# Designing a minibinder for ribosomal protein bL27c

The target is large ribosomal subunit protein bL27c.

Target sequence: MAHKKGSGSTKNGRDSRSKRLGIKKYGGQTVKSGNIIIRQRGMKFKAGLNTKSGKDDTLFATANGIVFFKKRKNKPTTVDIILS

Starting binder: NKRIKRRIKNYAAVLADLISGGDYALLNDEESKRLIRTAIRLLARLMKRAGKEDEDVDEEEIKKDAKKLFELLRKLYRRLMKKYDKEEEEEEEQ

Backbone model:
């Protein structure tokens, strides 16, 4: 399989430009400030206590603690950090 | 002293959400209710002691109580996750 772009210097026709999406820290896991909790497109999970979203909707911890996924009916799940 | 106050504020917010939200309805068994009452009592004690900077306040005792409250909140969270798993099982059976 040949790609016109890349002049044969790119790998076999596929170029992964996006980071793998998904939950990187699950409920109950320990995190440190700066740790990525969720990589997402769109705000499927919302930032809560001691978390923030970045430009690409990535949620990251802003303090050390334990990840807590707070589920509510008819509302997006919110991610909190319980400070340790 | 600033770090402890941040922790106490965080625990207060977490506990308030547990009491006021839909998650509270899932934590309706007697053991969970007992844990919540204990957490409320500890939080009240922590807020009173951390708000006063008198000579009789033992910072190590405040840190110890904060750790106890953290562990109670962690235990409540584990119980909540079990309730979520049980709901998934019931939905699969229907």
């Amino acid at each position: 399989m040949a790609h016109k772009k890349g002049s044969g210097s790119t790998k076999n026709g596929r170029d992964s430009r996006s980071k793998r999406l998904g939950i990187k820290k699950y409920g109950g896991q320990t995190v440190k400030s700066g740790n990525i909790i969720i990589r997402q497109r769109g705000m499927k999970f919302k930032a809560g206590l001691n978390t923030k979203s970045g430009k690409d909707d990535t949620l990251f911890a802003t303090a050390n603690g334990i990840v807590f996924f707070k589920k509510r009916k008819n509302k997006p799940t919110t991610v909190d950090i319980i400070l340790s | 002293n600033k770090r402890i106050k941040r922790r106490i504020k965080n625990y207060a917010a977490v506990l308030a959400d547990l009491i006021s939200g839909g998650d509270y309805a899932l934590l309706n068994d007697e053991e969970s209710k007992r844990l919540i009452r204990t957490a409320i009592r500890l939080l009240a004690r922590l807020m009173k002691r951390a708000g006063k900077e008198d000579e009789d306040v033992d910072e190590e005792e405040i840190k110890k109580d904060a750790k106890k409250l953290f562990e109670l909140l962690r235990k409540l969270y584990r119980r909540l996750m079990k309730k979520y798993d049980k709901e998934e099982e019931e939905e699969e059976e229907q």

All structures here are computed, and each verdict on binding is a prediction drawn from a modeled interface, not a measurement.

## The binder's first and third helices

Step 1. The binder's Val14, in helix 1, rests against the target's Phe68 and Ile82. Is the Val14 to Asn variant a stronger binder?

Result: No, it is predicted to be far weaker, and the model cannot place it reliably. A polar amide probably suits this hydrophobic patch poorly. Val14 stays.

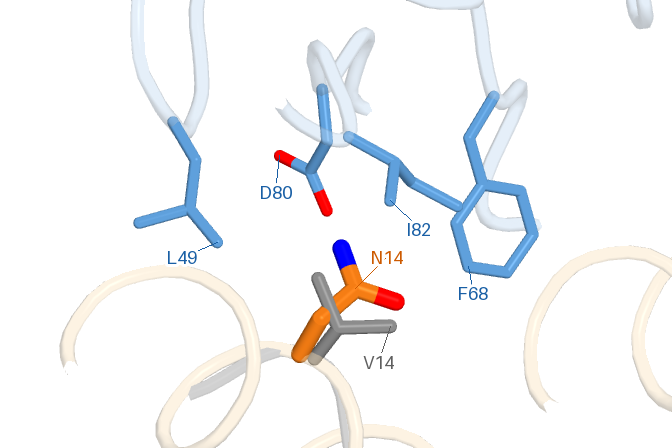
Val14 to Asn, overlaid on the earlier pose near target Phe68 and Ile82, with the old side chain gray, the new one orange and target residues blue. In every panel, a dashed line is a polar contact in that particular model; only those that persist from model to model count as bonds in the text.

Step 2. The binder's Ala13 touches the target's Leu49, while Tyr84 in helix 3 lies against target Lys71 and hydrogen-bonds to its backbone. Would Ala13 to Leu with Tyr84 to Gln help or hurt?

Result: The pair is predicted to help, and this becomes the working design. Leu13 keeps the Leu49 contact, Gln84 only grazes Lys71, and the binder's Asn10 loses a hydrogen bond to target Asn50. Leucine may cover Leu49 better, but neither replacement is tested alone.

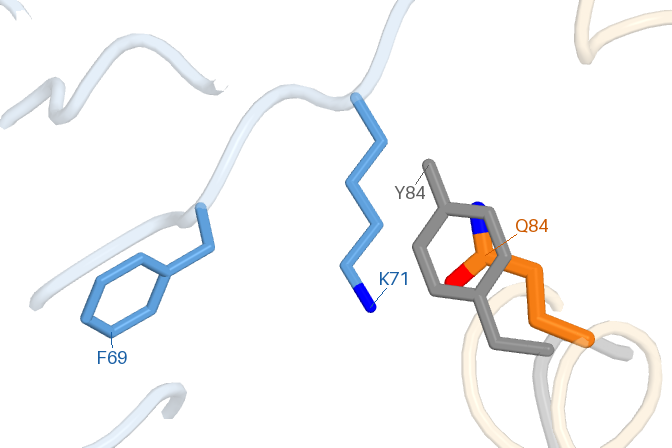
Tyr84 to Gln beside target Phe69 and Lys71.

Step 3. The binder's Asp17 forms salt bridges with the target's Lys70 and Arg72, near the like-charged Asp80. Its Tyr77 lies on target Gly27 and Phe68 and hydrogen-bonds to the Phe69 backbone. Do Asp17 to Met and Tyr77 to Ser impair binding?

Result: Yes, predicted binding is badly impaired, with no dependable pose, and both are dropped. Serine can match neither tyrosine's surface nor its reach, a plausible cause, though Met17 may contribute.

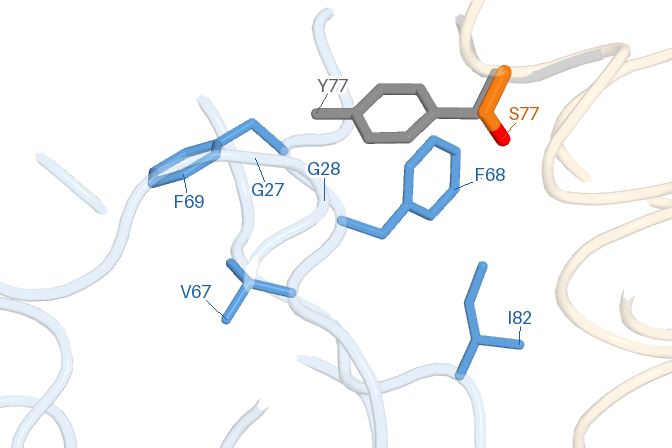
Tyr77 to Ser, overlaid on the earlier pose near target Gly27, Phe68 and Phe69.

## The target's backbone at Ile81 and Leu83

Step 4. In helix 1, the binder's Arg6 brushes the target's Leu83, and Asn10 hydrogen-bonds to the backbone of target Ile81 and Leu83. What do Arg6 to Tyr and Asn10 to Ile mean for target engagement?

Result: Engagement is predicted to be much weaker, and no convincing complex emerges. Isoleucine's side chain cannot form hydrogen bonds, which may be the cause. The pair is discarded.

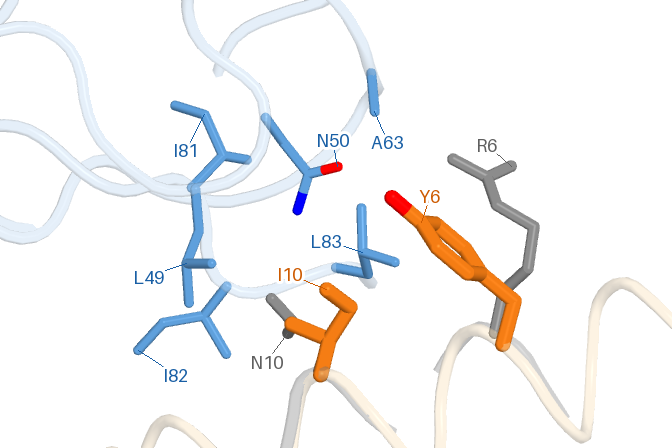
Asn10 to Ile and Arg6 to Tyr, overlaid on the earlier pose near target Asn50, Ile81 and Leu83.

Step 5. The binder's Asn10 still holds that backbone, and Asp17 still pairs with target Lys70 and Arg72. After Asn10 to Phe and Asp17 to Trp, how does the binder compare with the working design?

Result: It is expected to bind far worse, and its placement is uncertain. Phenylalanine gives up the amide's hydrogen bonds, and either large ring could crowd the interface. Neither is kept.

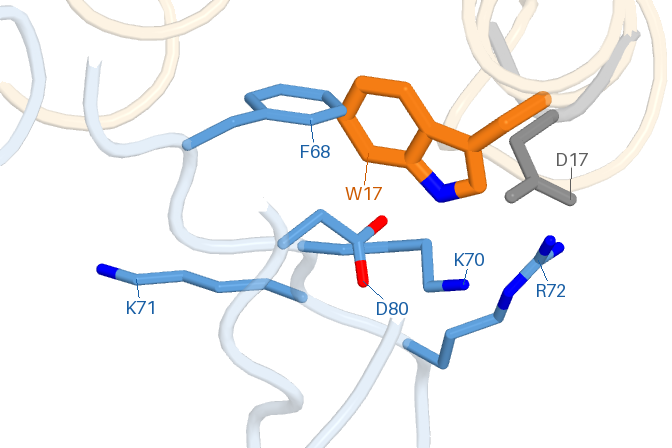
Asp17 to Trp, overlaid on the earlier pose near target Phe68, Lys70 and Arg72.

## Around the target's Phe68, Lys71 and Ile82

Step 6. The binder's Gln84 makes only glancing contact with the target's Lys71. Which way does Gln84 to Asn shift affinity?

Result: Predicted affinity drops sharply, so Gln84 remains. Asn84 also skims Lys71, and the binder's Arg6 settles against target Leu83. These contacts do not explain the loss.

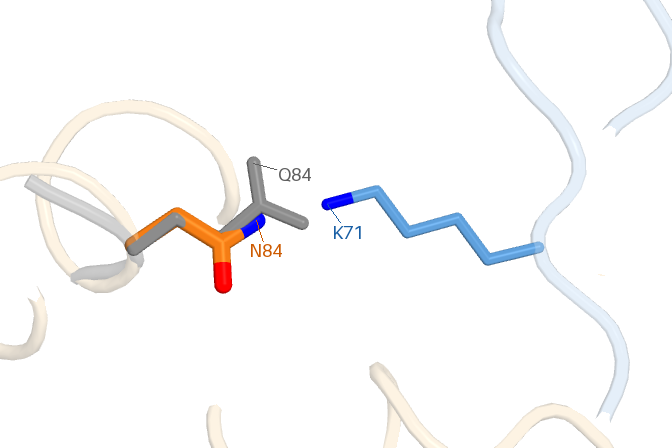
Gln84 to Asn beside target Lys71, with the old binder overlaid on the new pose.

Step 7. The binder's Leu18, in helix 1, leans on the target's Phe68. Is the Leu18 to Ile variant a stronger binder?

Result: Yes, it is predicted to be stronger, and Ile18 enters the working design. It touches Phe68 more lightly, while the binder's Arg6 now packs against target Leu83. The different branching may let the helix sit better, though the contacts offer no clear reason.

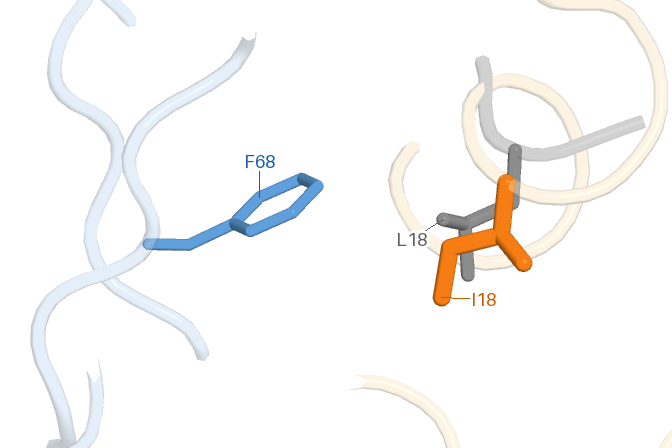
Leu18 to Ile beside target Phe68.

Step 8. The binder's loop residue Asp23 grazes the target's Lys71, and Arg74 in helix 3 rests on target Ile66. Would Asp23 to Tyr with Arg74 to Val help or hurt?

Result: They are predicted to hurt, and both are set aside. Tyr23 hydrogen-bonds to the Lys71 backbone and Val74 still meets Ile66. Losing a negative charge near lysine may outweigh the new bond.

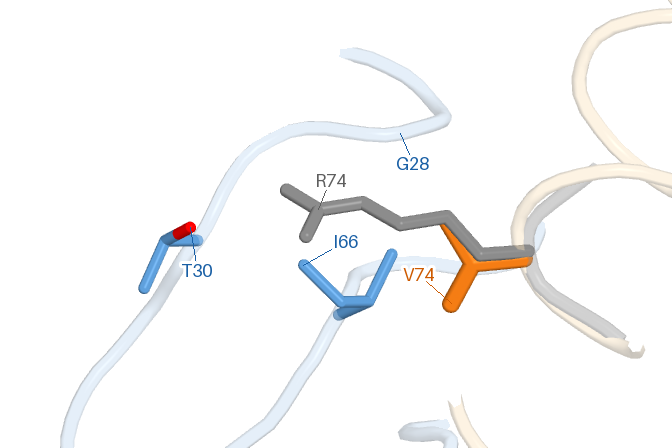
Arg74 to Val near target Gly28, Thr30 and Ile66.

Step 9. The binder's Asn10 bonds to the backbone of target Ile81 and Leu83. Does Asn10 to Ser, on its own, impair binding?

Result: Yes, severely in the prediction, which yields no trustworthy pose. Polarity alone seems insufficient: serine is shorter and probably cannot bridge both backbone sites as an amide can. Asn10 stays.

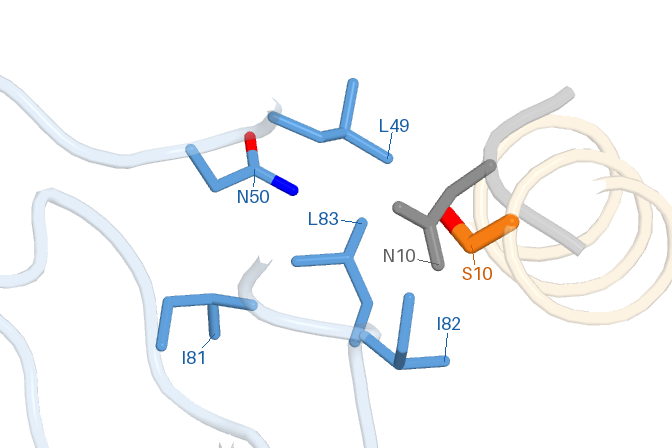
Asn10 to Ser near target Ile81, Ile82 and Leu83.

Step 10. The binder's Asp23 remains at the fringe of the target's Lys71. What does Asp23 to Tyr alone do to engagement?

Result: Predicted engagement weakens, so it is not adopted. Tyr23 lies against target Lys70 and Lys71 and bonds to the latter's backbone. However, three binder contacts disappear: Arg6 with target Leu83, Asp17 with Arg72, and Met81 with Gly27. The local gain seems to come at a wider cost.

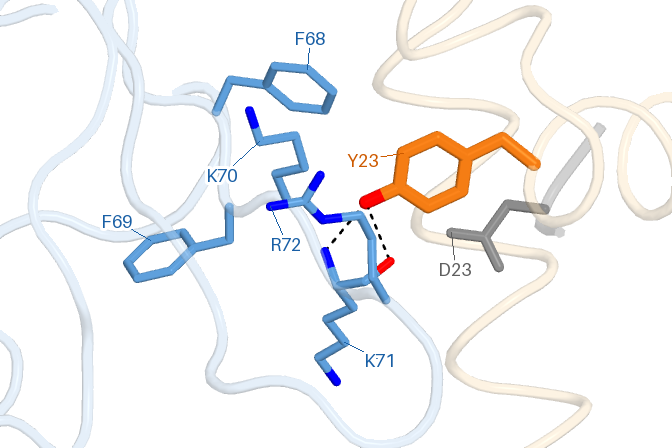
Asp23 to Tyr near target Lys70, Lys71 and Arg72.

Step 11. With the same light contact to target Lys71 as the starting point, how does the binder compare with the working design after Asp23 to Ala?

Result: It is predicted to bind far worse, and Asp23 is retained. Ala23 still brushes Lys71, the binder's Gln84 closes on that lysine, and its Arg7 shifts from target Leu83 to Ser84. Since tyrosine and alanine both lose ground, aspartate's charge may suit this basic patch, or it may shape the loop.

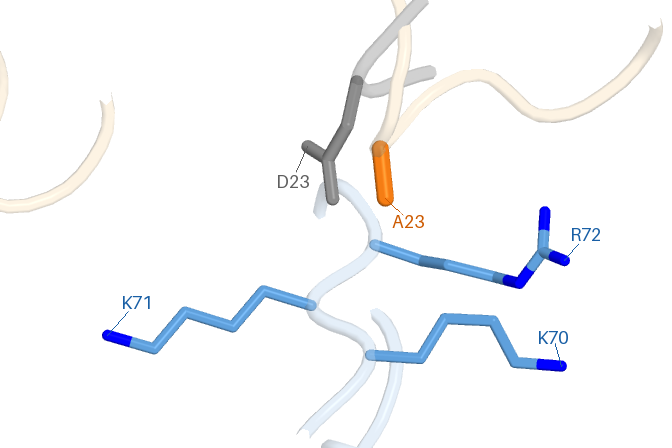
Asp23 to Ala near target Lys70, Lys71 and Arg72, with the old binder overlaid on the new pose.

Step 12. The binder's Leu13 covers the target's Leu49, and Gln84 skims target Lys71. Which way do Leu13 to Ala and Gln84 to Leu move affinity?

Result: Steeply downward, the model predicts, and both are rejected. Ala13 hardly reaches Leu49, and Leu84 only grazes Lys71. The binder's Asp23 moves against Lys71, while Met81 leaves target Gly27. Reduced hydrophobic cover is plausible, but Leu84 may also matter.

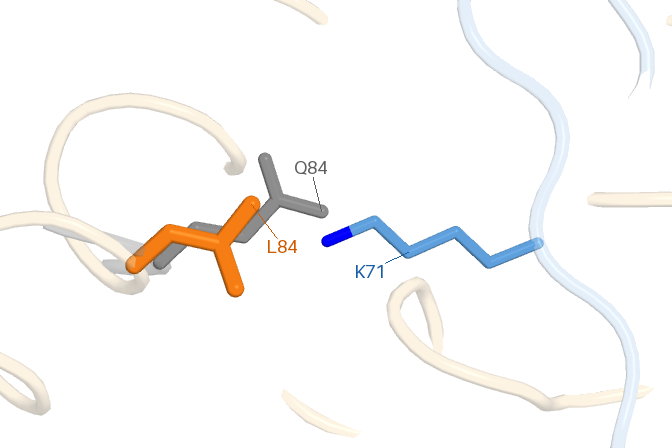
Gln84 to Leu beside target Lys71, with the old binder overlaid on the new pose.

## Along the target's last strand

Step 13. The binder's Arg6 now hydrogen-bonds to target Asn50 and lies against Leu83, near Asn10's bonds to the target backbone. Is the variant with Arg6 to Leu and Asn10 to Pro a stronger binder?

Result: No, it is predicted to be much weaker, with no reliable binding arrangement. Both positions lose side-chain hydrogen bonding, and proline could also distort helix 1. The working design is unchanged.

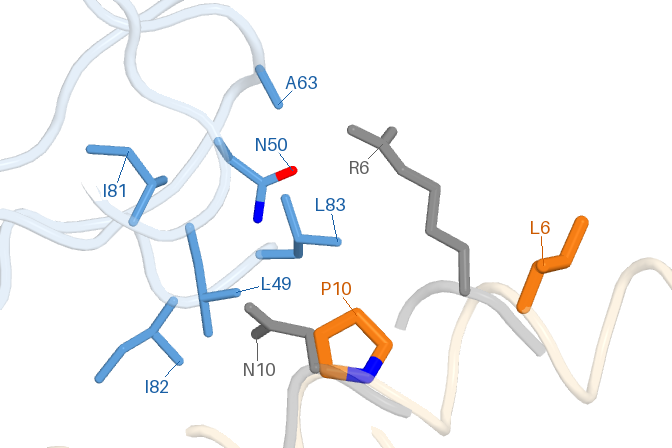
Asn10 to Pro and Arg6 to Leu, overlaid on the earlier pose near target Asn50, Ile81 and Leu83.

Step 14. The binder's Arg6 has those same partners, while Asp17 touches target Phe68 and Lys70 and forms a salt bridge with Arg72. Would Arg6 to Tyr with Asp17 to Ser help or hurt?

Result: They are predicted to help, and both join the working design. Tyr6 keeps the Asn50 bond and packs against Asn50 and Leu83. Ser17 meets Phe68 and Lys70 without the salt bridge. The binder's Asn10 regains its Asn50 bond, and Ile18 sits more firmly on Phe68. A closer overall fit may explain the gain, which neither replacement can claim alone. Tyr6 also appears in step 4, pointing to Ile10 as the likelier problem there.

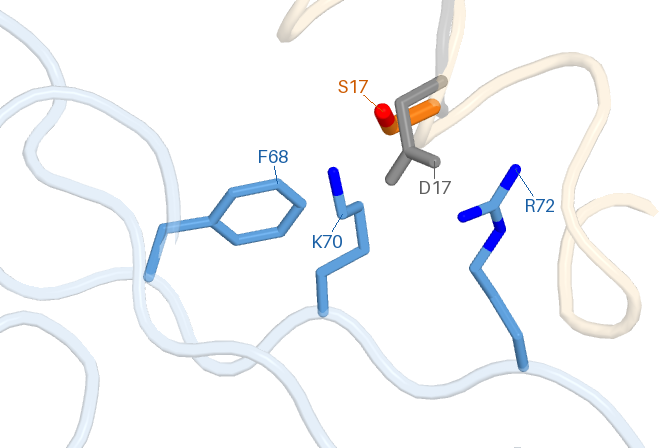
Asp17 to Ser near target Phe68, Lys70 and Arg72.

Step 15. The binder's Glu53, in a loop, has no lasting target contact, whereas Phe70 in helix 3 nestles against target Ile66, Ile82, Leu83 and Ser84. Do Glu53 to Ser and Phe70 to His impair binding?

Result: Yes, predicted binding suffers greatly and the pose is unresolved, so neither is kept. Placing polar histidine in a largely hydrophobic site is the likelier cause, though it is not isolated.

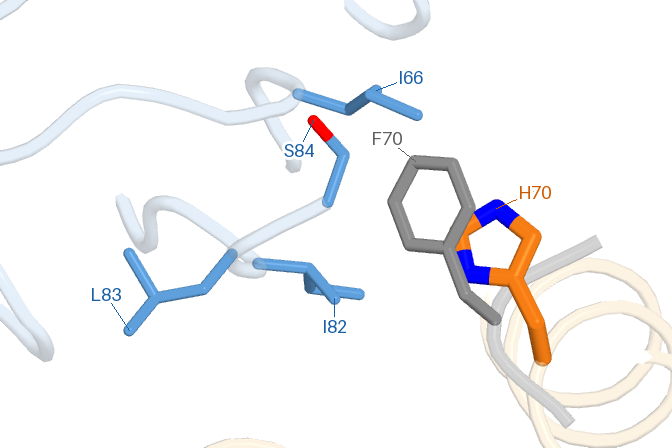
Phe70 to His near target Ile66, Ile82, Leu83 and Ser84.

Step 16. The binder's Asn10 bonds to target Asn50 and the Ile81 and Leu83 backbone, and Phe70 occupies the patch by target Ile66 and Ile82. What follows for engagement from Asn10 to Leu with Phe70 to Tyr?

Result: Far weaker engagement is predicted, without a credible pose, and the pair is dropped. Leucine resembles asparagine in size but lacks its hydrogen bonds, and tyrosine's hydroxyl may fit the patch poorly.

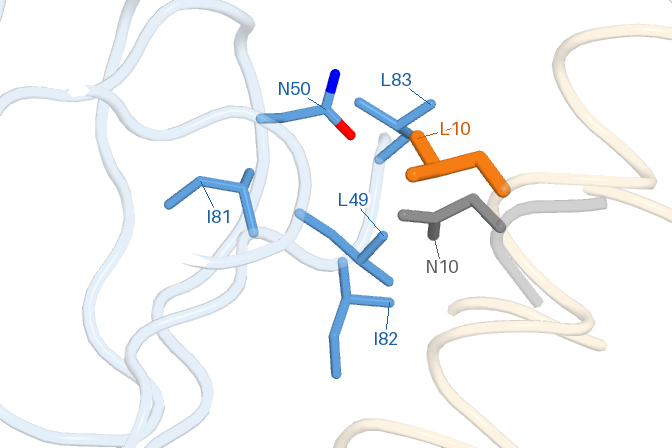
Asn10 to Leu, overlaid on the earlier pose near target Asn50, Ile81 and Leu83.

## What the target asks of a binder

The best design comes from step 14 and carries Tyr6, Leu13, Ser17, Ile18 and Gln84. Its modeled interface is confident, and it is predicted to bind far better than the starting binder.

Final sequence: NKRIKYRIKNYALVLASIISGGDYALLNDEESKRLIRTAIRLLARLMKRAGKEDEDVDEEEIKKDAKKLFELLRKLYRRLMKKQDKEEEEEEEQ

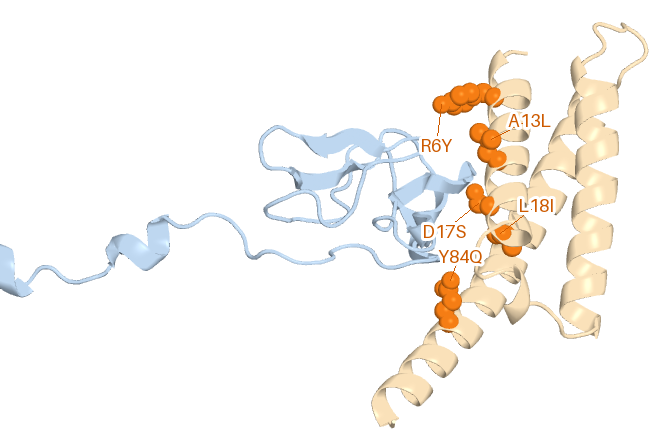
The final complex, with the target pale blue, the binder pale orange and side chains that differ from the start as orange spheres.

The predictions favor a hydrophobic center held by precise backbone hydrogen bonds. The binder's Val14, Ile18 and Phe70 cover the target's Phe68, Ile82 and Ile66, with Leu13 on target Leu49. Binder Asn10 supplies an amide for the Ile81 and Leu83 backbone, and every variant replacing it loses a reliable pose. Tyrosines at binder positions 6, 11 and 77 combine packing with hydrogen bonds to target Asn50, Leu83 and Phe69, respectively, though Tyr11 is never varied.

Near the target's Lys70 and Lys71, the predictions favor the binder's Asp23 and Gln84 despite their light contacts, and accept a small, neutral Ser17 alongside Tyr6. They argue against replacing Asn10, putting a polar group at position 14 and, less certainly, adding polarity at 70 or shrinking 13 or 77. An extra contact at the rim does not by itself improve predicted binding.